# Nanobody design against a cyanobacterial zeaxanthin glucosyl transferase

Target sequence: MYESVNAAHSRYANLVITHAGMNTVMESLSQAVPMVAIPIAIDQPGIAARIAWTGVGKVVPLSRLGTPMLREAIIEVLTQESYQANAARSQQALQEAGGVSRAVDIIEQAISIGD

Starting nanobody: QVQLQESGGGLVQAGDSLRLSCAASGRTSSIHSMGWFRQAPGKEREFVAASLIVELYADSVKGRFTISRNNAKNTVYLQMNSLKPEDTAVYYCVADAGEIIRLSPRAEWYDYWGQGTQVTVSS

Predicted complex (target, then binder):
């Protein structure tokens, strides 16, 4: 038995599935799109934890990845309005920082200085 | 690059069924979600259905239309049951491809569009 998601009454039925790379996450948030994250590389679990903490997406660990788990995560992100609302707040923050490229530049400069 | 070709449109009476098909060719390994939009005369394009791991449906078609895929044939289908005159439209197959995996009812998120197939439902 499959549940379907009704998209016609929700402008928020948008989704990106990602491995939690910084550029992909920032571009998705720049368009106010929540996500399902499947971190693979060592540095991606930190970005995935930030995704979960900010509420812009759901994290599916690679070790638990399977169709049922991924389906449940996708349905949750598509149907719970908080994910979209939090993604919209992140979009606004990126716009105030001057967009994705500017936000990435600021982060990279801060990392270099803080070394 | 991906090419999409719809088929299966036609003229039917209200209450009838039709099955649309859309075959993808080209670099089909890059395809993630596939779906359908429609455009009635004088109206804007409207979302119908999309499929990735889950299926999204417009309210107006939920329960009557079913989207399905045959990945071995790179083909998406739209089974349209209990057709109504308001279902009359050109139906477009769409596909999302590339680095980012997307599922959405928004037209601007689909990279590839077919040329469309006409469905006409008379009363």
């Amino acid at each position: 038995m499959y549940e379907s998601v009704n998209a016609a009454h929700s402008r928020y039925a948008n989704l990106v599935i990602t491995h939690a790379g910084m550029n992909t996450v920032m571009e998705s948030l720049s368009q106010a799109v929540p996500m399902v994250a499947i971190p693979i590389a060592i540095d991606q679990p930190g970005i995935a934890a930030r995704i979960a903490w900010t509420g812009v997406g759901k994290v599916v660990p690679l070790s638990r990845l399977g169709t049922p788990m991924l389906r449940e995560a996708i349905i949750e992100v598509l149907t719970q309005e908080s994910y979209q609302a939090n993604a919209a707040r992140s979009q606004q923050a990126l716009q105030e920082a001057g967009g994705v490229s500017r936000a990435v530049d600021i982060i990279e400069q801060a990392i270099s200085i803080g070394d | 690059q991906v090419q999409l070709q719809e088929s299966g449109g036609g003229l039917v009476q209200a209450g009838d069924s039709l099955r649309l098909s859309c075959a993808a060719s080209g670099r089909t390994s890059s395809i993630h979600s596939m779906g359908w939009f429609r455009q009635a005369p004088g109206k804007e394009r409207e979302f119908v259905a999309a499929s990735l791991i889950v299926e999204l449906y417009a309210d107006s078609v939920k329960g009557r239309f079913t989207i399905s895929r045959n990945n071995a044939k790179n083909t998406v289908y739209l089974q349209m049951n209990s057709l109504k005159p308001e279902d009359t439209a050109v139906y477009y197959c769409v596909a999302d491809a590339g680095e980012i995996i997307r599922l959405s009812p928004r037209a601007e998120w689909y990279d590839y569009w077919g040329q469309g197939t006409q469905v006409t439902v008379s009363s």

The target was zeaxanthin glucosyl transferase from Cyanophyceae, possibly a single domain of it. The binder's CDR3 began along the target strand N14 to I17. Its CDR2 lay against the target's N-terminal stretch and a helical patch formed by L70, R71, I74 and I75.

All structures were predicted, and each change was judged from the computed interface, without experiment. Numbering is sequential along each chain.

## Candidate 1

P105->T in the binder's CDR3 produced tighter predicted binding than the starting design. Proline had only grazed the target, whereas threonine hydrogen-bonded to the backbone of target R11 and A13. Unlike proline, it has a backbone NH and a hydroxyl to offer, which probably outweighed a lost contact between binder I100 and target T24. This became the working design.

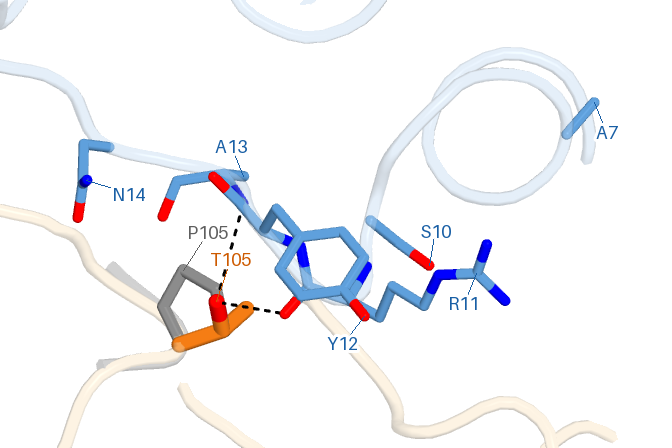
P105->T near target R11, A13 and N14, with the old side chain gray, the new one orange and target residues blue. In every panel, a dashed line is a polar contact in that particular model; the discussion ignores those that don't recur across predictions.

## Candidate 2

Carrying V54->L, the binder formed a weaker predicted interaction than the working design. This CDR2 residue still met target I74 and I75, but traded R71 for V5. The shorter valine apparently fitted the helix better, and it stayed.

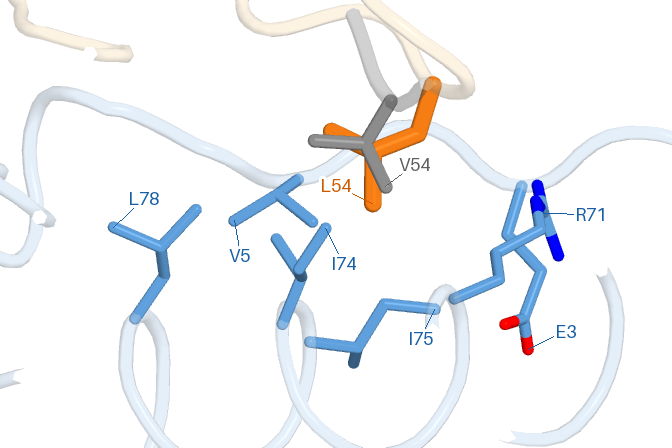
V54->L with target V5, R71, I74 and I75.

## Candidate 3

Per the model, D59->Y with S104->W probably lowered affinity. Binder position 59, in CDR2, only brushed target N6 either way. In CDR3, tryptophan lay against target N14 and V33 but gave up serine's hydrogen bond to N14. That loss may have mattered, though the changes were not separated. Both were dropped.

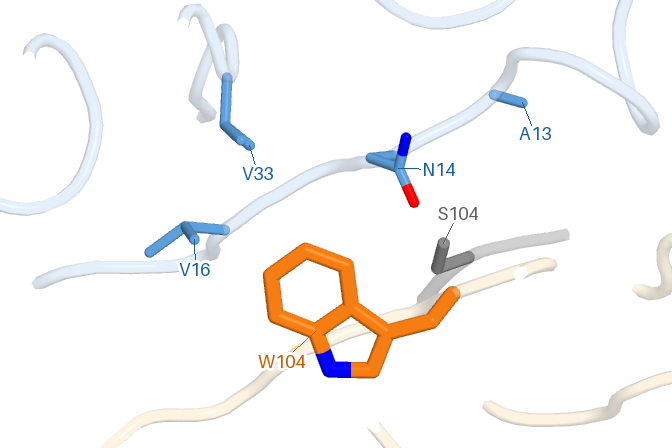
S104->W with target N14 and V33.

## Candidate 4

S104->V alone produced looser predicted binding. Valine touched target N14 without hydrogen-bonding to it, and binder T105 lost its bonds to target A13. The hydroxyl at 104 seemed to help hold this part of the loop in place, so serine remained.

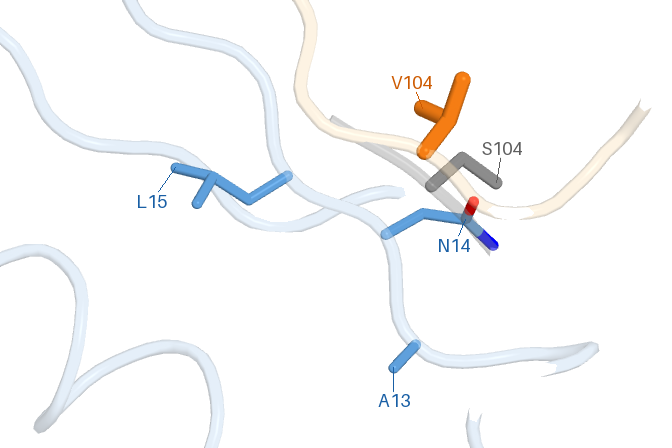
S104->V with target A13, N14 and L15.

## Candidate 5

Carrying Y57->Q, D59->F and S104->T, the binder formed a stronger predicted interaction. Threonine kept the hydrogen bond to target N14 and added packing against it, combining serine's hydroxyl with valine's branched shape. In CDR2, Q57 only skimmed target S4 to A7, and F59 had no consistent partner. No change could be credited alone, and all three entered the working design.

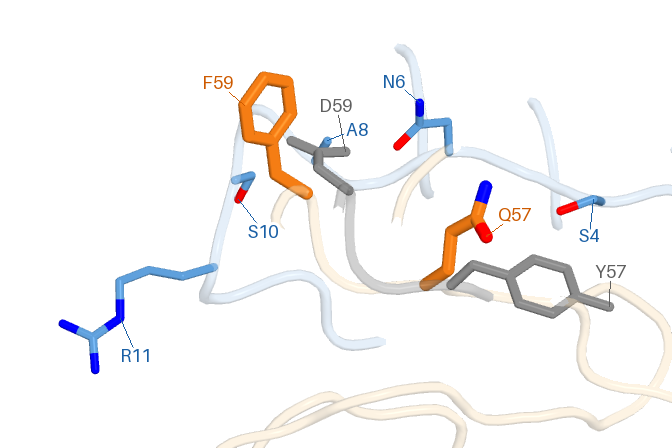
Y57->Q and D59->F with target S4, N6, A8 and S10.

## Candidate 6

Per the model, F59->Y with T104->L probably lowered affinity sharply. Tyrosine made only faint contact with target A7, A8 and S10. Leucine lost the hydrogen bond to target N14, while binder T105 lost its backbone pairing with target A13 and binder R106 left N14. This resembled the effect of valine at 104, and the pair was discarded.

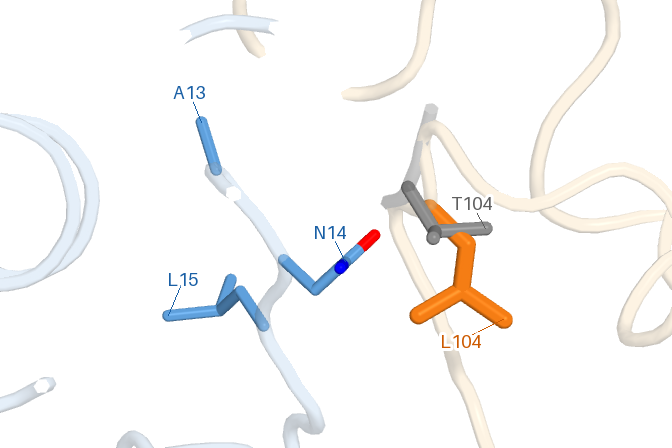
T104->L with target A13, N14 and L15.

## Candidate 7

L52->N with I100->R produced far looser predicted binding, and the model could not place the binder reliably. Binder L52 had sat just within reach of target I17, and I100 against target V16 and T24. Polar replacements may have suited these largely nonpolar surroundings poorly, but no new contacts could be read. Neither was kept.

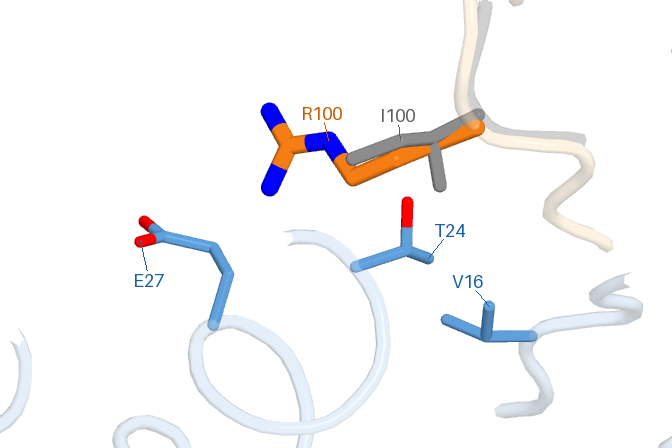
I100->R with target V16, T24 and E27.

## Candidate 8

Carrying L56->V and L103->V, the binder formed a much weaker predicted interaction. Shortening CDR2 residue 56 nearly removed its contact with target L78, a possible cause. However, V103 kept the backbone bond to target L15 and added side-chain contact, and binder R102 gained target V16, so the contacts did not explain the size of the drop. Both leucines stayed.

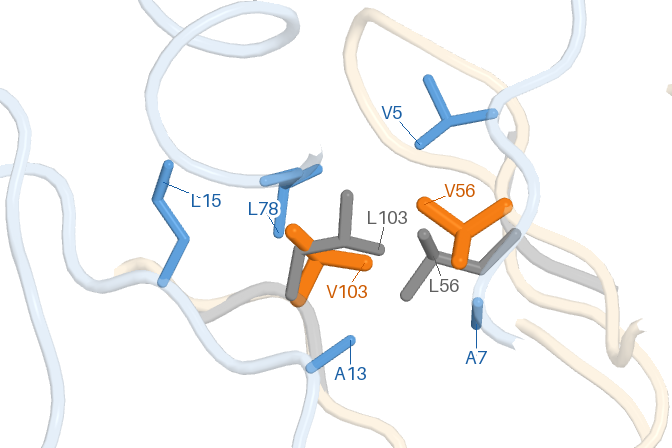
L103->V and L56->V with target A13, L15 and L78.

## Candidate 9

Per the model, R106->N with W109->E probably left affinity about the same. These CDR3 residues lost their contacts with target N14 and Q31, respectively, while binder T104 gained a hydrogen bond to the backbone of target A13. Either the old contacts were worth little or the new bond offset them. The working design was unchanged.

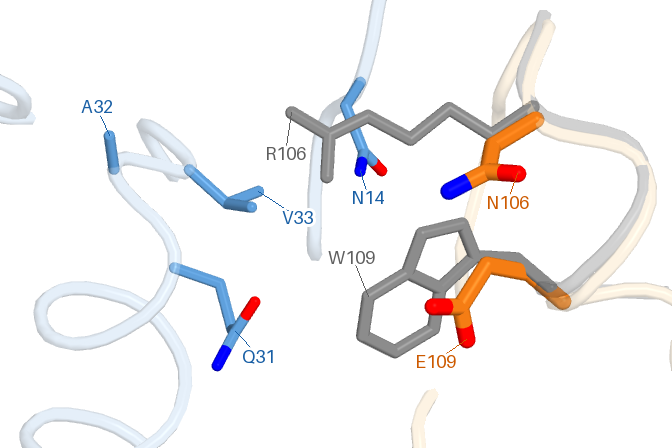
R106->N and W109->E with target N14, Q31 and V33.

## Candidate 10

I53->G, T104->S and T105->P together produced far looser predicted binding, with no trustworthy placement. Glycine removed the CDR2 side chain that had rested on target L70, R71 and I74, and proline removed the groups able to donate hydrogen bonds to target A13. Serine and proline had both been in the starting design, which cast suspicion on glycine without isolating it. All were dropped.

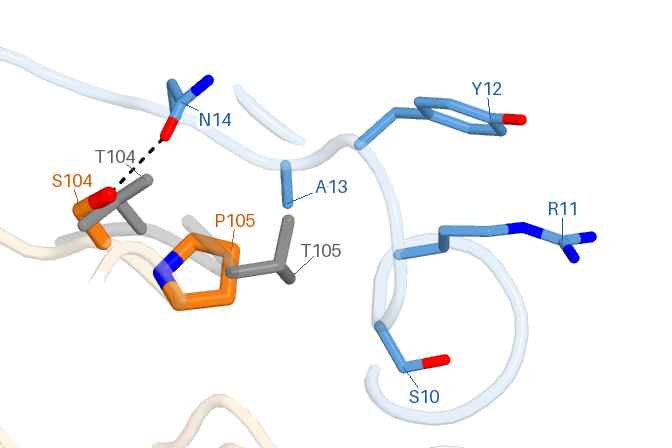
T105->P and T104->S with target Y12, A13 and N14.

## Candidate 11

Carrying R106->E and W109->Y, the binder formed a stronger predicted interaction. Position 106 moved from target N14 to Y12, while Y109 only grazed target N14 and Q31. Binder R102 gained a hydrogen bond to target N14, and T104 one to the backbone of target A13. The benefit may have come from the loop settling more closely along the strand. Both changes were carried forward.

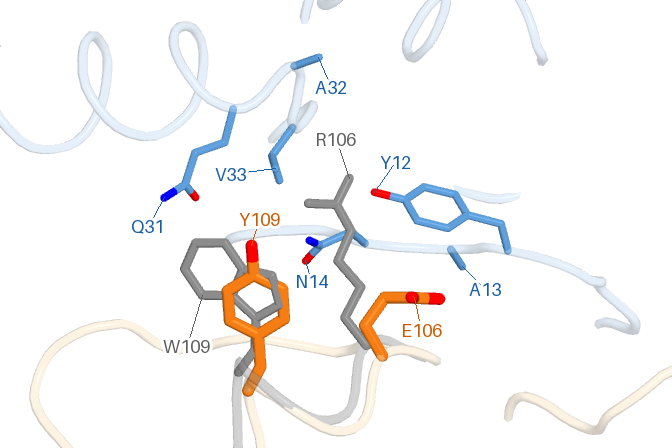
R106->E and W109->Y with target Y12, N14 and Q31.

## Candidate 12

Per the model, I53->L probably made little difference to affinity. Leucine kept target L70 and I74, and met R71 through a backbone hydrogen bond instead of packing. Binder Y109 also settled against target N14. The helical patch appeared to accept either isomer, and isoleucine was retained.

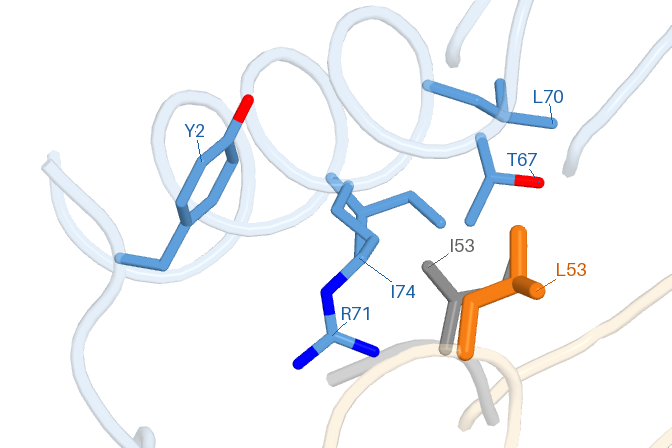
I53->L with target L70, R71 and I74.

## Candidate 13

L103->Y with E106->R produced far looser predicted binding. Tyrosine kept the backbone bond to target L15 and added contact with L15 and L78, while arginine lost target Y12. Since arginine had served in earlier working designs, crowding by the tyrosine ring was a plausible but unproven contributor. The pair was rejected.

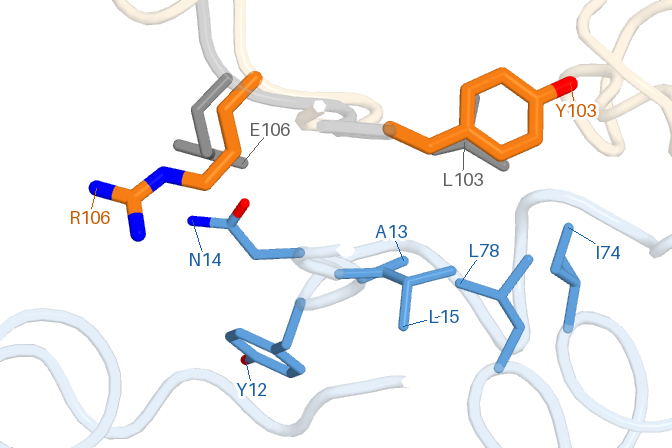
L103->Y and E106->R with target Y12, L15 and L78.

## Candidate 14

Carrying R102->F, E106->D and Y109->R, the binder formed a much weaker predicted interaction. Phenylalanine stayed against target V16 but could not hydrogen-bond to N14. The shorter aspartate lost target Y12, and binder T105 lost its packing against target A13. A new hydrogen bond from binder R109 to target Q31 apparently did not compensate, and none of the three was kept.

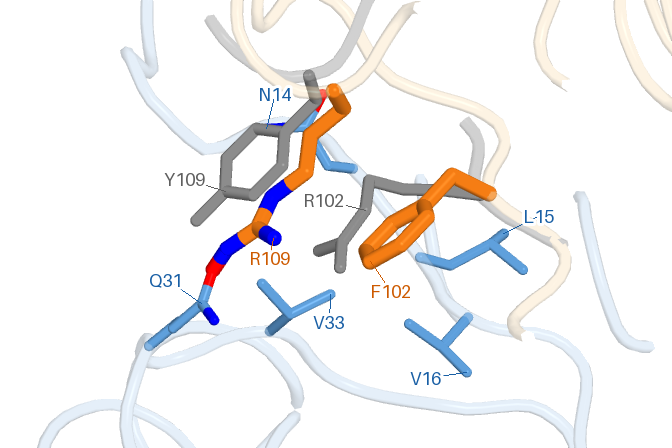
R102->F and Y109->R with target N14, V16 and Q31.

## Candidate 15

Per the model, I100->V with I101->K probably boosted affinity. Valine preserved the CDR3 contact with target V16. Lysine kept the backbone bond to target I17 but gave up packing against it, and binder L52 took up that contact. The exchange may have seated CDR2 better, though the contacts offered no firm explanation. Both changes joined the working design.

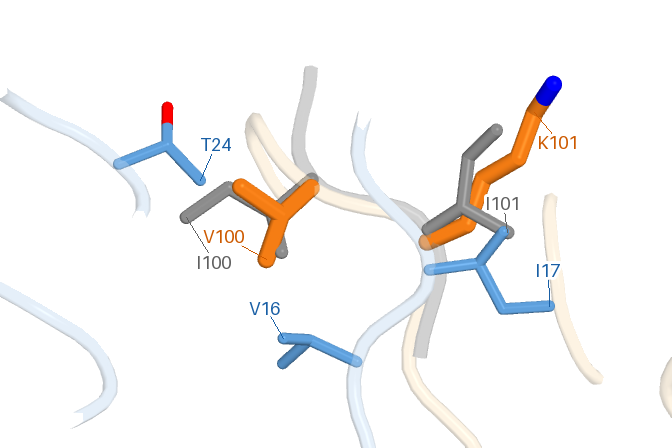
I101->K and I100->V with target V16, I17 and T24.

## Candidate 16

V100->G with T105->E produced far looser predicted binding, leaving the binder's position uncertain. Glycine removed the side chain that had met target V16. Glutamate replaced a threonine that had nestled against target Y12 and A13, and its carboxylate could not donate a hydrogen bond to the A13 backbone. Either could have been responsible, and both were discarded.

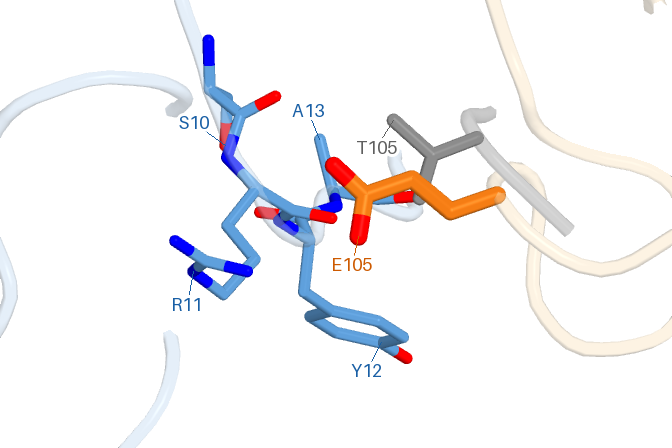
T105->E, laid onto the earlier design's pose, with target R11, Y12 and A13.

## Candidate 17

Carrying F59->V, T104->K and Y109->T, the binder formed a much weaker predicted interaction, and no dependable arrangement emerged. Binder F59 had by then come to lie against target H9 and S10, which valine would cover less well. Lysine removed the hydroxyl at 104, and Y109 had made only light contact. The causes could not be separated, and the working design stood.

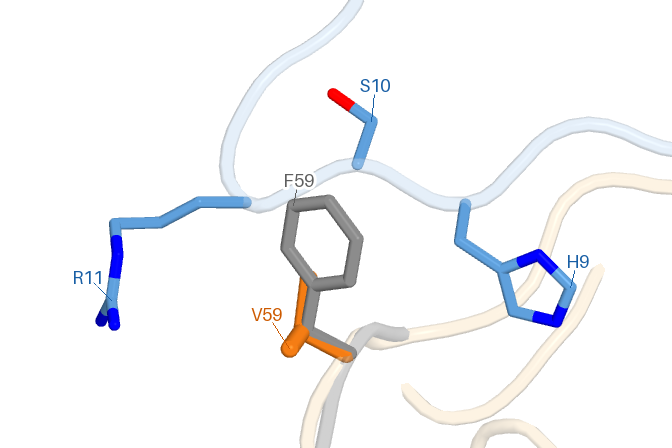
F59->V, laid onto the earlier design's pose, with target H9, S10 and R11.

## The resulting design

Candidate 15 was the best overall, with a confidently modelled interface and far stronger predicted binding than the start. It carried Y57->Q, D59->F, I100->V, I101->K, S104->T, P105->T, R106->E and W109->Y. Its CDR2 had shifted along the target, with binder E55 and Q57 now pairing with the backbone at target A8 and, for Q57, S10.

Final nanobody: QVQLQESGGGLVQAGDSLRLSCAASGRTSSIHSMGWFRQAPGKEREFVAASLIVELQAFSVKGRFTISRNNAKNTVYLQMNSLKPEDTAVYYCVADAGEVKRLTTEAEYYDYWGQGTQVTVSS

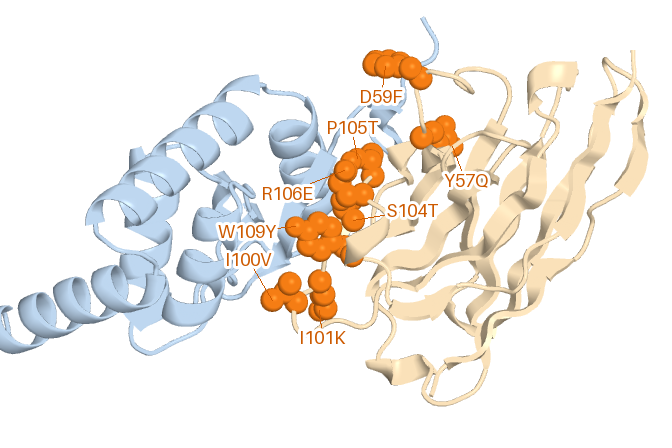
The final complex, with the target pale blue, the binder pale orange and side chains that differ from the start as orange spheres.

## What this target wants

The predictions favored a CDR3 paired along the target strand, with binder 101, 103 and 105 bonded to the backbone of target I17, L15 and A13. They favored small hydroxyl-bearing side chains at 104 and 105, with threonine at both in the best design. Support from combined changes pointed to a compact hydrophobe at 100 against target V16, arginine at 102 reaching N14, leucine at 103 and glutamate at 106 beside Y12. Position 101 accepted lysine, and 109 appeared to contribute little directly.

In CDR2, the predictions favored isoleucine or leucine at 53 and valine at 54 against the target's L70 to I75 patch. The best design also had leucines at 52 and 56, with Q57 and F59 beside target H9 and S10.

Single changes argued against leucine at 54, valine at 104 and proline at 105. Less directly, the predictions disfavored bulky residues at 104, glycine at 53 or 100, arginine at 100, glutamate at 105 and replacing L103. Added contact seldom seemed to make up for lost hydrogen bonds around target A13 and N14.